A minibinder for FAM136A

An aspartate on a helix of protein FAM136A, from Drosophilinae, lies between a run of charged residues and a hydrophobic patch. An 84-residue helical minibinder is modelled across this surface, mainly through its first and fourth helices. Every structure and binding effect here comes from computation, and none has been measured in a laboratory.

Target sequence: MNDSPSLDEQRERIDNAMINVIDDLDREHLRKLQLKMHACASSCCSNPDANADAVQRCVDRCQIPLTRARCYVQQELSEFESQLERCMHTCRLHEEVNNKCDEYNLERCSLECVDKHVALLPEMLRAMRAALEKGL

Starting binder: MTPQEFFQFKRENFRRVIRRRLGKWPPELQQAILETARELVATGTMEVLERLADLLDRASNPDDPADRYVARLVIMVRFLIQAN

Modelled complex:
């Protein structure tokens, strides 16, 4: 028997799917940028002619590619969540118009929102991979 | 996404999991978690969010399926912090 998951289960399902995207991008791209950042910072500290301010500025510059990449990923995930919330908000508006007489209808509408948006994640992941490979 | 926006999206998730799990977590952490969650609702700052995530990470048992979701929430918070 196929029962509709509760709203709480749908929220967890979305969070788990988003974490899987984050984990995939970390293993494929972000961790490599982190390695480059640390190697860059190590090189900064190896210059005996640099004063302390120069070394710190050098180290700070090393962080830029990783910080930019993390910000990009967070922005994409934030847009995804905003799209989902708009879908869920529409479900609540329809329930109010229909006198909120069937809590089951709200759960079915919410499930459809989650299913639709979870289905978008593979394409979003492909787009993010391409952007990260290009260097943004 | 700002810390405030993230908290707004996930506020009910944090409230629900804390309500459900608090009594099962180490007693020495329960008061700090409640106080930090209350402070997060009041201020909504990145600093408070990070502190809550650290407390939840310490309290949750990775071997307990009932704590699986809170562990995932902590991962999302940590990623948000790193992105800023």
């Amino acid at each position: 028997m196929n029962d509709s998951p509760s709203l709480d289960e749908q929220r967890e399902r979305i969070d788990n799917a988003m974490i899987n995207v984050i984990d995939d991008l970390d293993r494929e791209h972000l961790r490599k940028l982190q390695l480059k950042m640390h190697a860059c910072a190590s090189s900064c500290c190896s210059n005996p002619d640099a004063n302390a301010d120069a070394v710190q500025r050098c180290v700070d510059r090393c962080q830029i590619p990783l910080t930019r990449a993390r910000c990009y990923v967070q922005q994409e995930l934030s847009e995804f969540e905003s799209q989902l919330e708009r879908c869920m908000h529409t479900c609540r508006l329809h329930e109010e118009v229909n006198n909120k007489c069937d809590e089951y209808n709200l759960e079915r509408c919410s499930l459809e929102c989650v299913d639709k948006h979870v289905a978008l994640l593979p394409e979003m992941l492909r787009a993010m991979r391409a952007a990260l490979e290009k260097g943004l | 996404m700002t810390p405030q926006e993230f908290f707004q999206f996930k506020r009910e998730n944090f409230r629900r999991v804390i309500r459900r799990r608090l009594g099962k977590w180490p007693p020495e952490l329960q008061q700090a978690i409640l106080e930090t969650a209350r402070e997060l609702v009041a201020t909504g700052t990145m600093e408070v969010l990070e502190r809550l995530a650290d407390l939840l990470d310490r309290a949750s048992n990775p071997d307990d399926p009932a704590d699986r979701y809170v562990a995932r929430l902590v991962i999302m918070v940590r990623f948000l912090i790193q992105a800023n």

Each design adds substitutions to the running best, which at first is the starting binder. Residues belong to the binder unless assigned to the target.

Where does R16G+F79V land relative to the running best? Far below it in predicted binding, with no reliable placement on the target. Glycine gives up R16's salt bridge to target D8. Valine is probably too short to replace F79, which lies against target I22, L30, R70, V73 and Q74, though either loss could contribute.

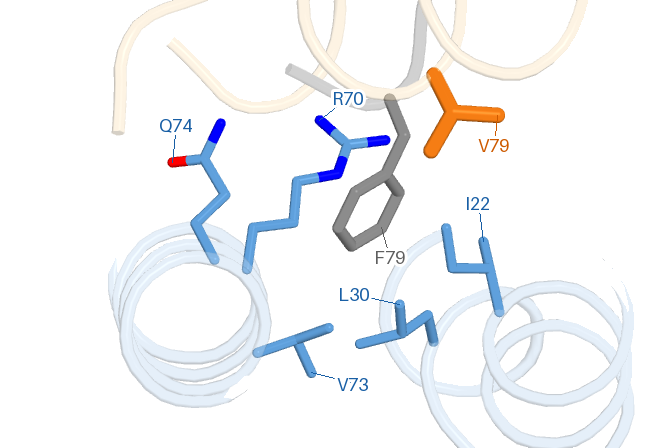
F79V is shown near target I22, L30, R70, V73 and Q74, with the old side chain gray, the new one orange and target residues blue. These views use one predicted model apiece and draw its polar contacts as dashes; the description keeps to bonds found in a majority of the models.

Would M1F+Y69I+L73M outcompete the running best? No, it is predicted to lose heavily, and its position is uncertain. Originally M1 touches target S78, L73 grazes target D15, and Y69 rests against target E12 and D15, hydrogen-bonding to the latter. Isoleucine cannot make that bond, one possible cost among these changes.

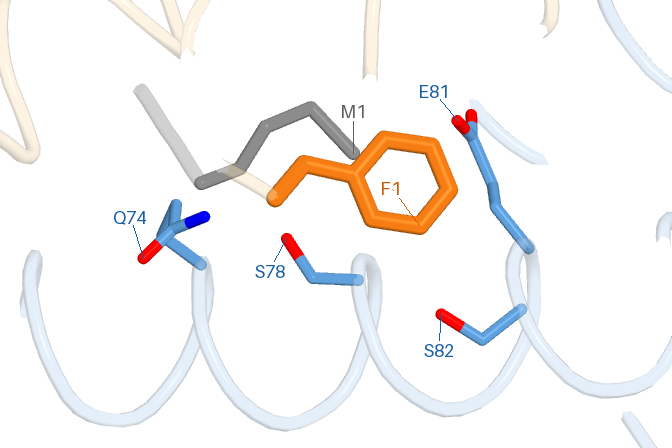
M1F is shown with target Q74, S78, E81 and S82.

How is binding affected by R72Y+I75T+F79N? Very negatively in the prediction, which finds no convincing arrangement. R72 hydrogen-bonds to target N16 and N20, and both it and I75 lean on target I19. Threonine and asparagine put small polar groups where I75 and F79 cover hydrophobic surface, plausibly a poor exchange.

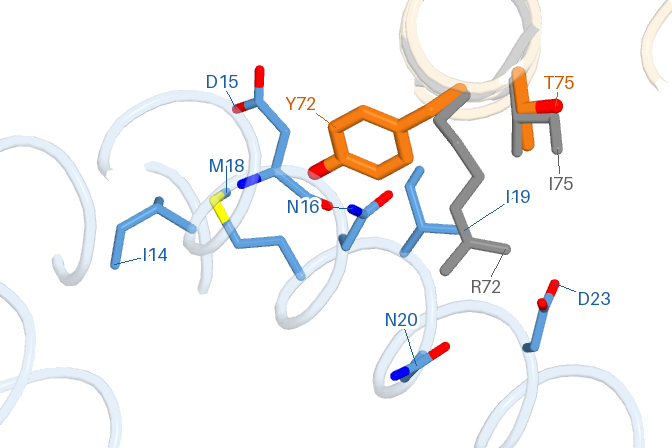
R72Y+I75T, laid onto the earlier pose, is shown with target N16, I19, N20 and D23.

Does K10Q+Y69H raise binding? It doesn't; predicted binding drops sharply, leaving no dependable model of the complex. Neutral glutamine cannot keep K10's salt bridges to target D15 and E81, and histidine has less reach than Y69. Both substitutions may weaken the hold around target D15.

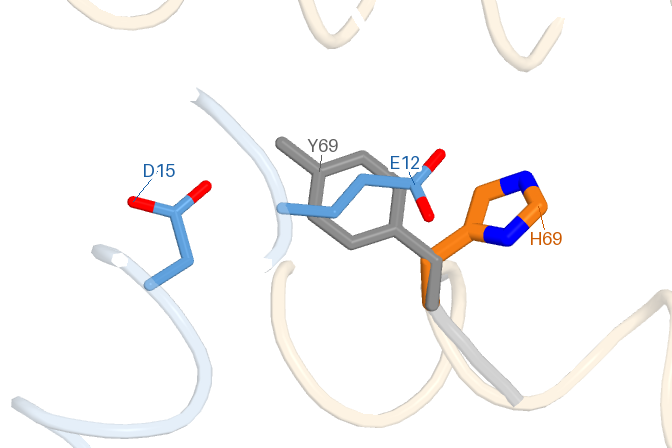
Y69H, laid onto the earlier pose, is shown with target E12 and D15.

How does F9L+Y69K compare with the running best? It is expected to underperform badly, and no clear binding geometry emerges. F9 lies against target E81 and E85, and leucine offers less surface. Lysine might seem suited to the acidic target E12 and D15, but a flexible chain may be a poor replacement for Y69's ring.

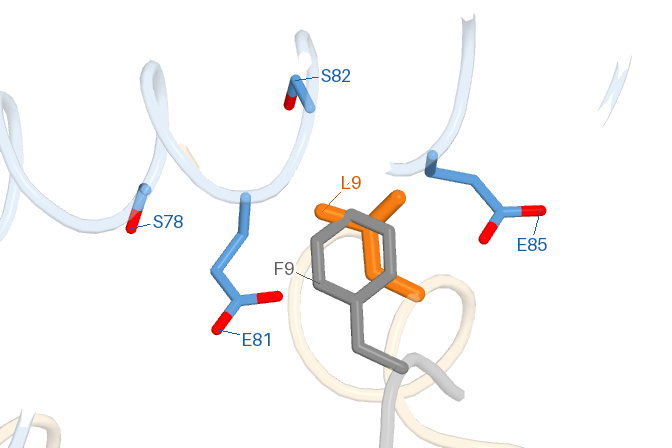
F9L is shown with target S78, E81, S82 and E85.

Does K10R+L34E+N84Q clear the bar set by the running best? Yes, it surpasses it in predicted binding and becomes the running best. R10 keeps the salt bridges to target D15 and E81 and adds packing against target R11, despite their like charges. N13 trades its hydrogen bond with target D15 for one to the backbone of target D8. Positions 34 and 84 make no lasting contact before or after, so arginine's broader tip is the likeliest explanation, although it is not tested alone.

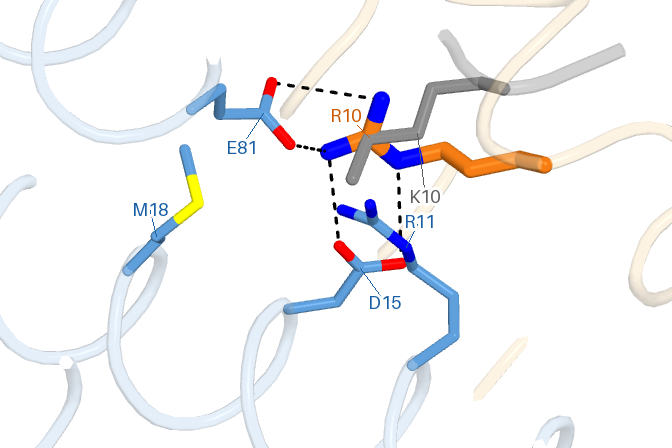
K10R is shown with target R11, D15, M18 and E81.

Where does R16K+R72L+F79M land relative to the running best? Far below it by prediction, without a trustworthy placement. Lysine keeps the charge that R16 offers target D8, but leucine cannot copy R72's hydrogen bond to target N16. Methionine, though hydrophobic, may fill the patch around target I22 and L30 less well than F79's flat ring.

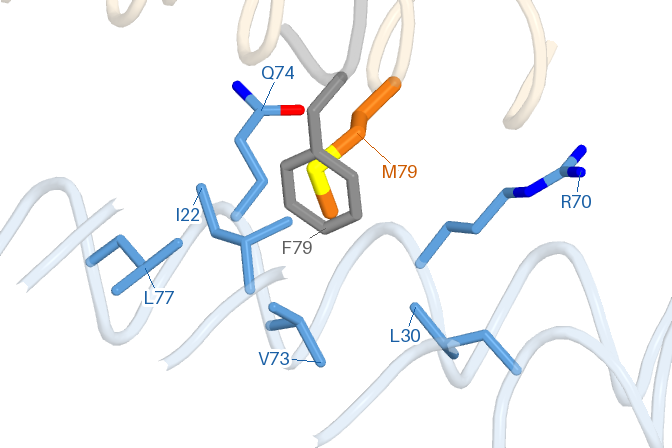
F79M is shown with target I22, L30, R70, V73, Q74 and L77.

Would F14L+I75K outcompete the running best? Yes, by a wide predicted margin, and it takes over as the running best. I75's packing against target I19 gives way to a salt bridge between K75 and target D23. The binder shifts, and the backbone of M1, T2 and P3 gains hydrogen bonds to target S82, S78 and Q74, respectively, while some packing by M1, F9 and R10 is lost. The new charge pair plausibly favors this arrangement. Position 14 has no steady contact either way, but F14L could act through the binder's fold.

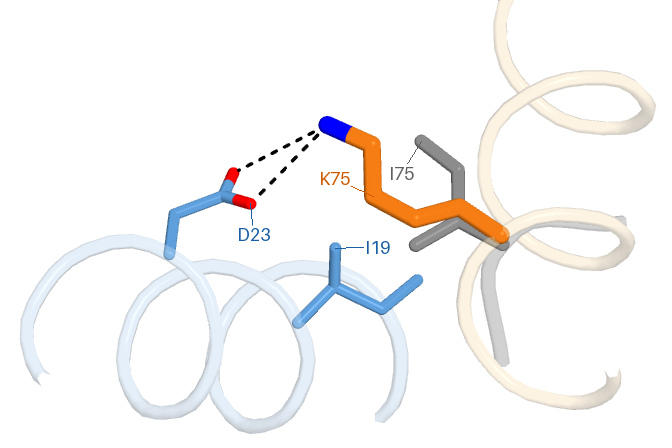
I75K is shown with target I19 and D23.

How is binding affected by N13Y+K75I? Negatively, with a large predicted loss. Y13 exchanges N13's hydrogen bond to target D15 for one to target E12 and rests against target D8, R11 and E12. I75 only brushes target D23, and the backbone bonds just gained by the first three residues disappear. Since L14 remains, this supports a role for K75, though the bulky tyrosine may share the blame.

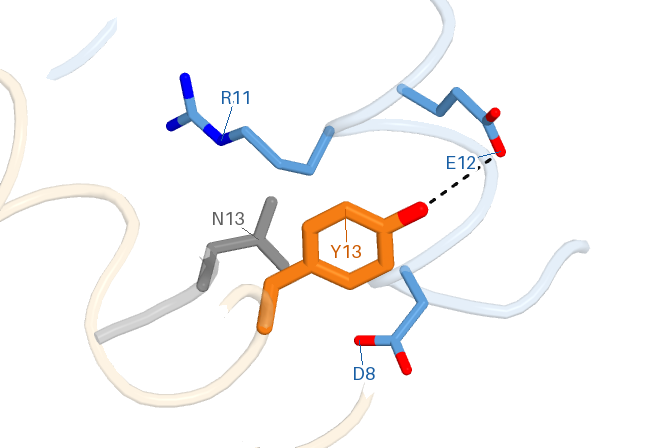
N13Y is shown with target D8, R11 and E12, the old binder laid onto the new pose.

Does R72Y+F79M+Q82G raise binding? It doesn't; predicted binding falls steeply and the placement becomes unreliable. In the running best, R72 bonds to target N16 and N20 and pairs with target D23, a charge interaction tyrosine cannot supply. F79's ring leaves the hydrophobic patch, while glycine removes Q82's packing against target R70 and may loosen the helix.

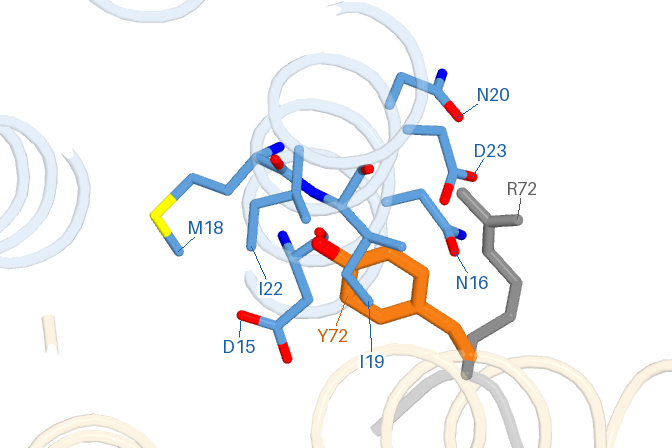
R72Y, laid onto the earlier pose, is shown with target N16, I19, N20 and D23.

How does F9E+R16E compare with the running best? It probably matches it in predicted binding, and the running best stays. F9's packing against target R11 and E81 is replaced by a like-charge approach to target E81. The salt bridges from position 16 to target D8 and from R10 to target D15 go, while F6 gains contact with target M18. Positions 9 and 16 appear forgiving, perhaps because water can screen their charges.

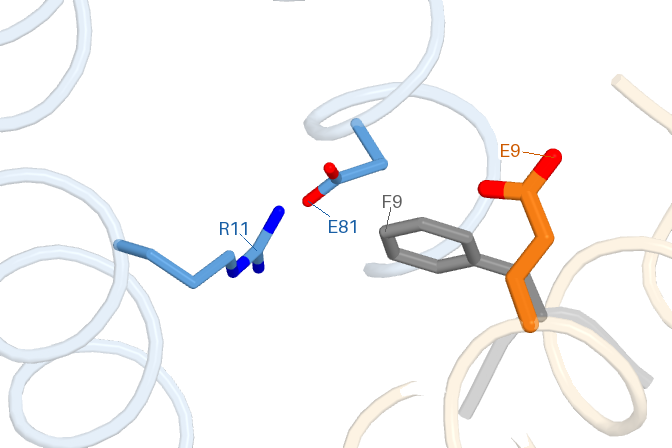
F9E is shown with target R11 and E81.

Does R72K+L73I+F79L clear the bar set by the running best? No, it is predicted to fall far short. K72 still touches target I19 but loses the bonds to target N16, N20 and D23. Position 73 leaves target D15 and just grazes target I19. L79 reaches only target I22, giving up target L30, R70 and V73, and M76 loses target M18. These conservative substitutions apparently preserve chemical class without preserving fit.

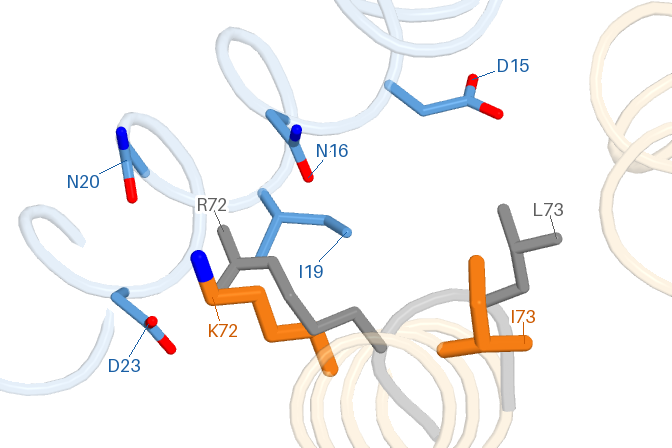
R72K+L73I is shown with target D15, N16, I19, N20 and D23.

Where does N13I+Q82E land relative to the running best? On par in predicted binding, so it is not kept. I13 swaps the hydrogen bond to target D15 for packing against target R11. E82 stays against target R70 and adds a salt bridge to it, while R16 loses its bridge to target D8. The gains and losses may cancel, or each may be small.

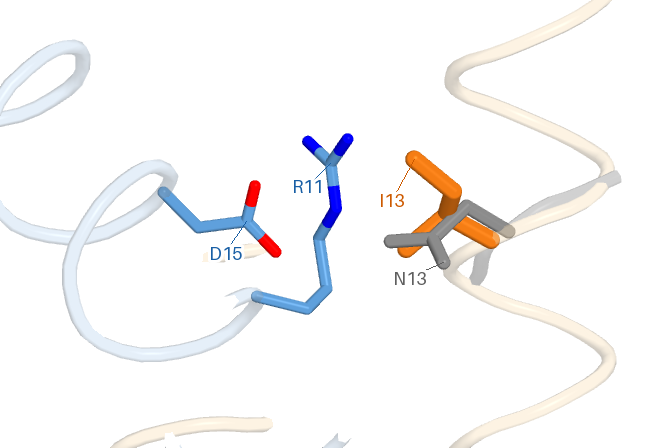
N13I is shown with target R11 and D15.

Would F6K+Y69L+Q84T outcompete the running best? No, it is expected to lose by a long way. F6 lies against target L77, S78 and E81, whereas K6 hydrogen-bonds to target S78 and S82, and M1 loses its backbone bonds to those same serines. L69 keeps target E12 but loses target D15, and T84 drops Q84's hydrogen bond to target Q74. The lysine's new bonds seem poor compensation for these losses and the removal of two aromatic rings.

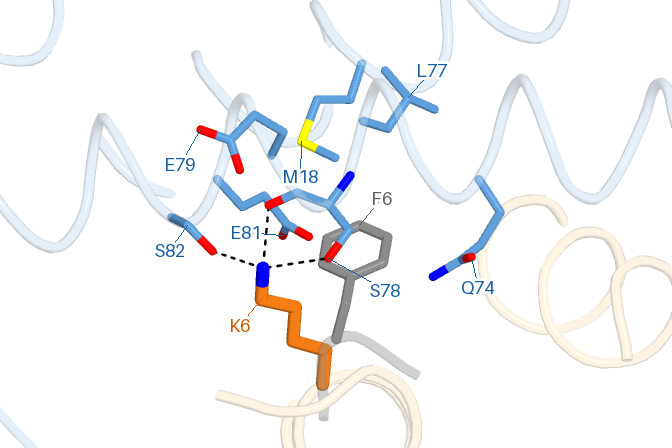
F6K is shown with target L77, S78, E81 and S82.

How is binding affected by F9S+R16E+Q84D? Hardly at all in the prediction, and the running best stands. S9 and E16 make no persistent contact, giving up target R11, E81 and D8, and D84 merely skims target Q74 instead of bonding to it. Meanwhile F6 picks up target M18 and R10 pairs with target E81. The original side chains at these three positions look dispensable.

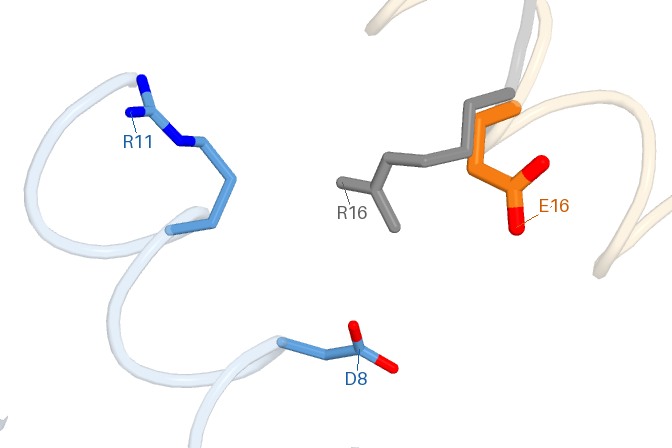
R16E is shown with target D8 and R11.

Does R72H+L73H+K75N raise binding? It doesn't; it lowers predicted binding greatly. H72 abandons R72's contacts for target I22, and H73 moves from target D15 to a hydrogen bond with target E81. N75 has no steady partner, so neither 72 nor 75 pairs with target D23, and M1 and T2 lose their backbone bonds to target S78. Leaving that aspartate without a positive partner is a plausible cause.

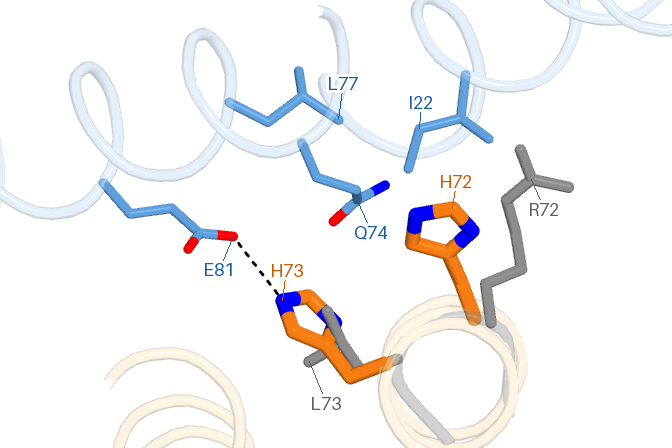
R72H+L73H is shown with target I22, Q74, L77 and E81, the old binder laid onto the new pose.

How does N13T+R16K+L80F compare with the running best? The two are predicted to bind about equally, so nothing is carried forward. T13 touches target R11 instead of bonding to target D15, and position 16 moves its salt bridge from target D8 to target D3. F80 adds target L77 to L80's contact with target Q74. R72 loses its bridge to target D23, which seems tolerable with K75 present.

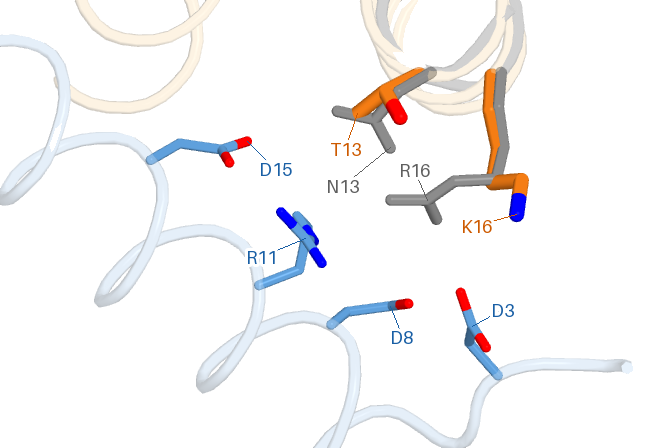
R16K+N13T is shown with target D3, D8, R11 and D15.

Does F9Y+Y69H+Q82A clear the bar set by the running best? No, it falls short in predicted binding. Y9 turns packing against target R11 into a hydrogen bond, and A82 still touches target R70. H69 keeps the hydrogen bond to target D15 but no longer packs against it, suggesting that the bond alone does not replace tyrosine. N13, R16 and R72 also lose bonds to target D15, D8 and D23, respectively, so the cause remains uncertain.

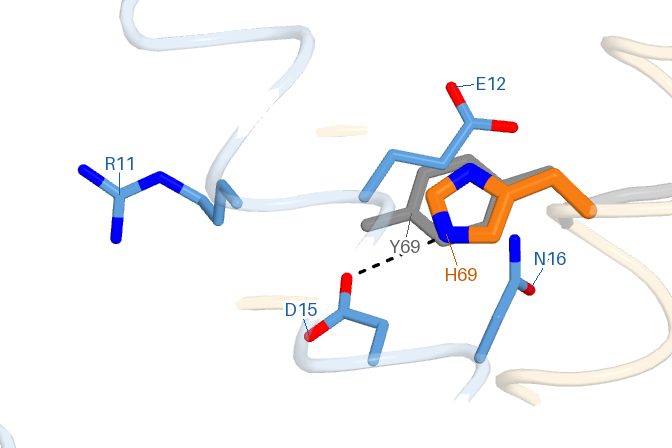
Y69H is shown with target R11, E12, D15 and N16.

Where does F9N+N13H+R72Q land relative to the running best? Level with it in predicted binding, and it is not adopted. N9 lets go of target R11 and E81, while H13 keeps the hydrogen bond to target D15 and touches target R11. Q72 retains only the packing against target I19. R72's polar contacts therefore look dispensable here, and the earlier failures involving this position may owe more to the particular replacements or to accompanying changes at 73, 75 and 79.

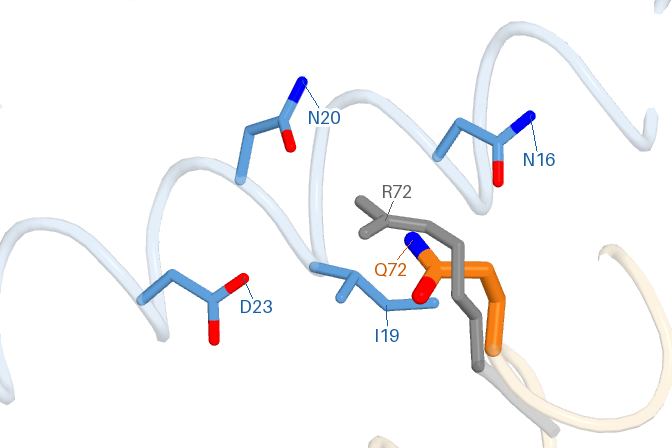
R72Q is shown with target N16, I19, N20 and D23.

The best design overall carries K10R+L34E+N84Q and F14L+I75K. It is predicted to bind far better than the start, with a confidently modelled interface.

Final binder: MTPQEFFQFRRENLRRVIRRRLGKWPPELQQAIEETARELVATGTMEVLERLADLLDRASNPDDPADRYVARLVKMVRFLIQAQ

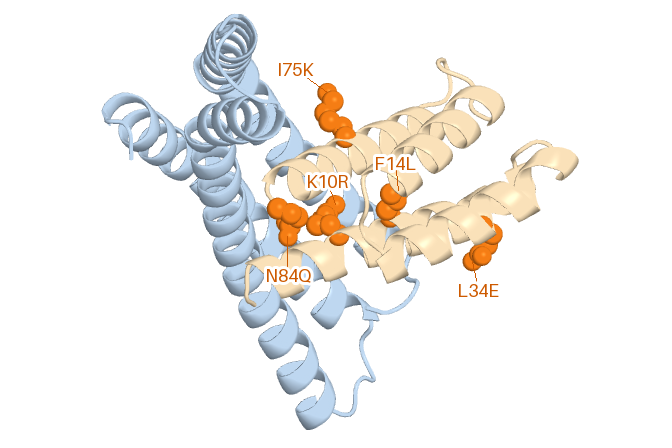
The final complex is shown with the target pale blue, the binder pale orange and the side chains that differ from the start as orange spheres.

The predictions favor a binder with phenylalanine at 79 on the patch formed by target I22, L30, R70 and V73, tyrosine at 69 against target E12 and D15, and lysine at 75 paired with target D23. Every design that replaces one of these fares worse, although always alongside other substitutions. More tentatively, they favor arginine at 10 near target D15, F6 against target L77, leucine at 73, and an N-terminal backbone free to bond to target Q74, S78 and S82. M76, never varied, covers target M18, I19 and I22.

Positions 9, 13, 16, 80, 82 and 84 accept at least some changes at little predicted cost, and 72 accepts glutamine. The predictions argue against smaller or more flexible side chains at 69 and 79, against removing the positive charge at 75, and against assuming that any added salt bridge or hydrogen bond will improve binding.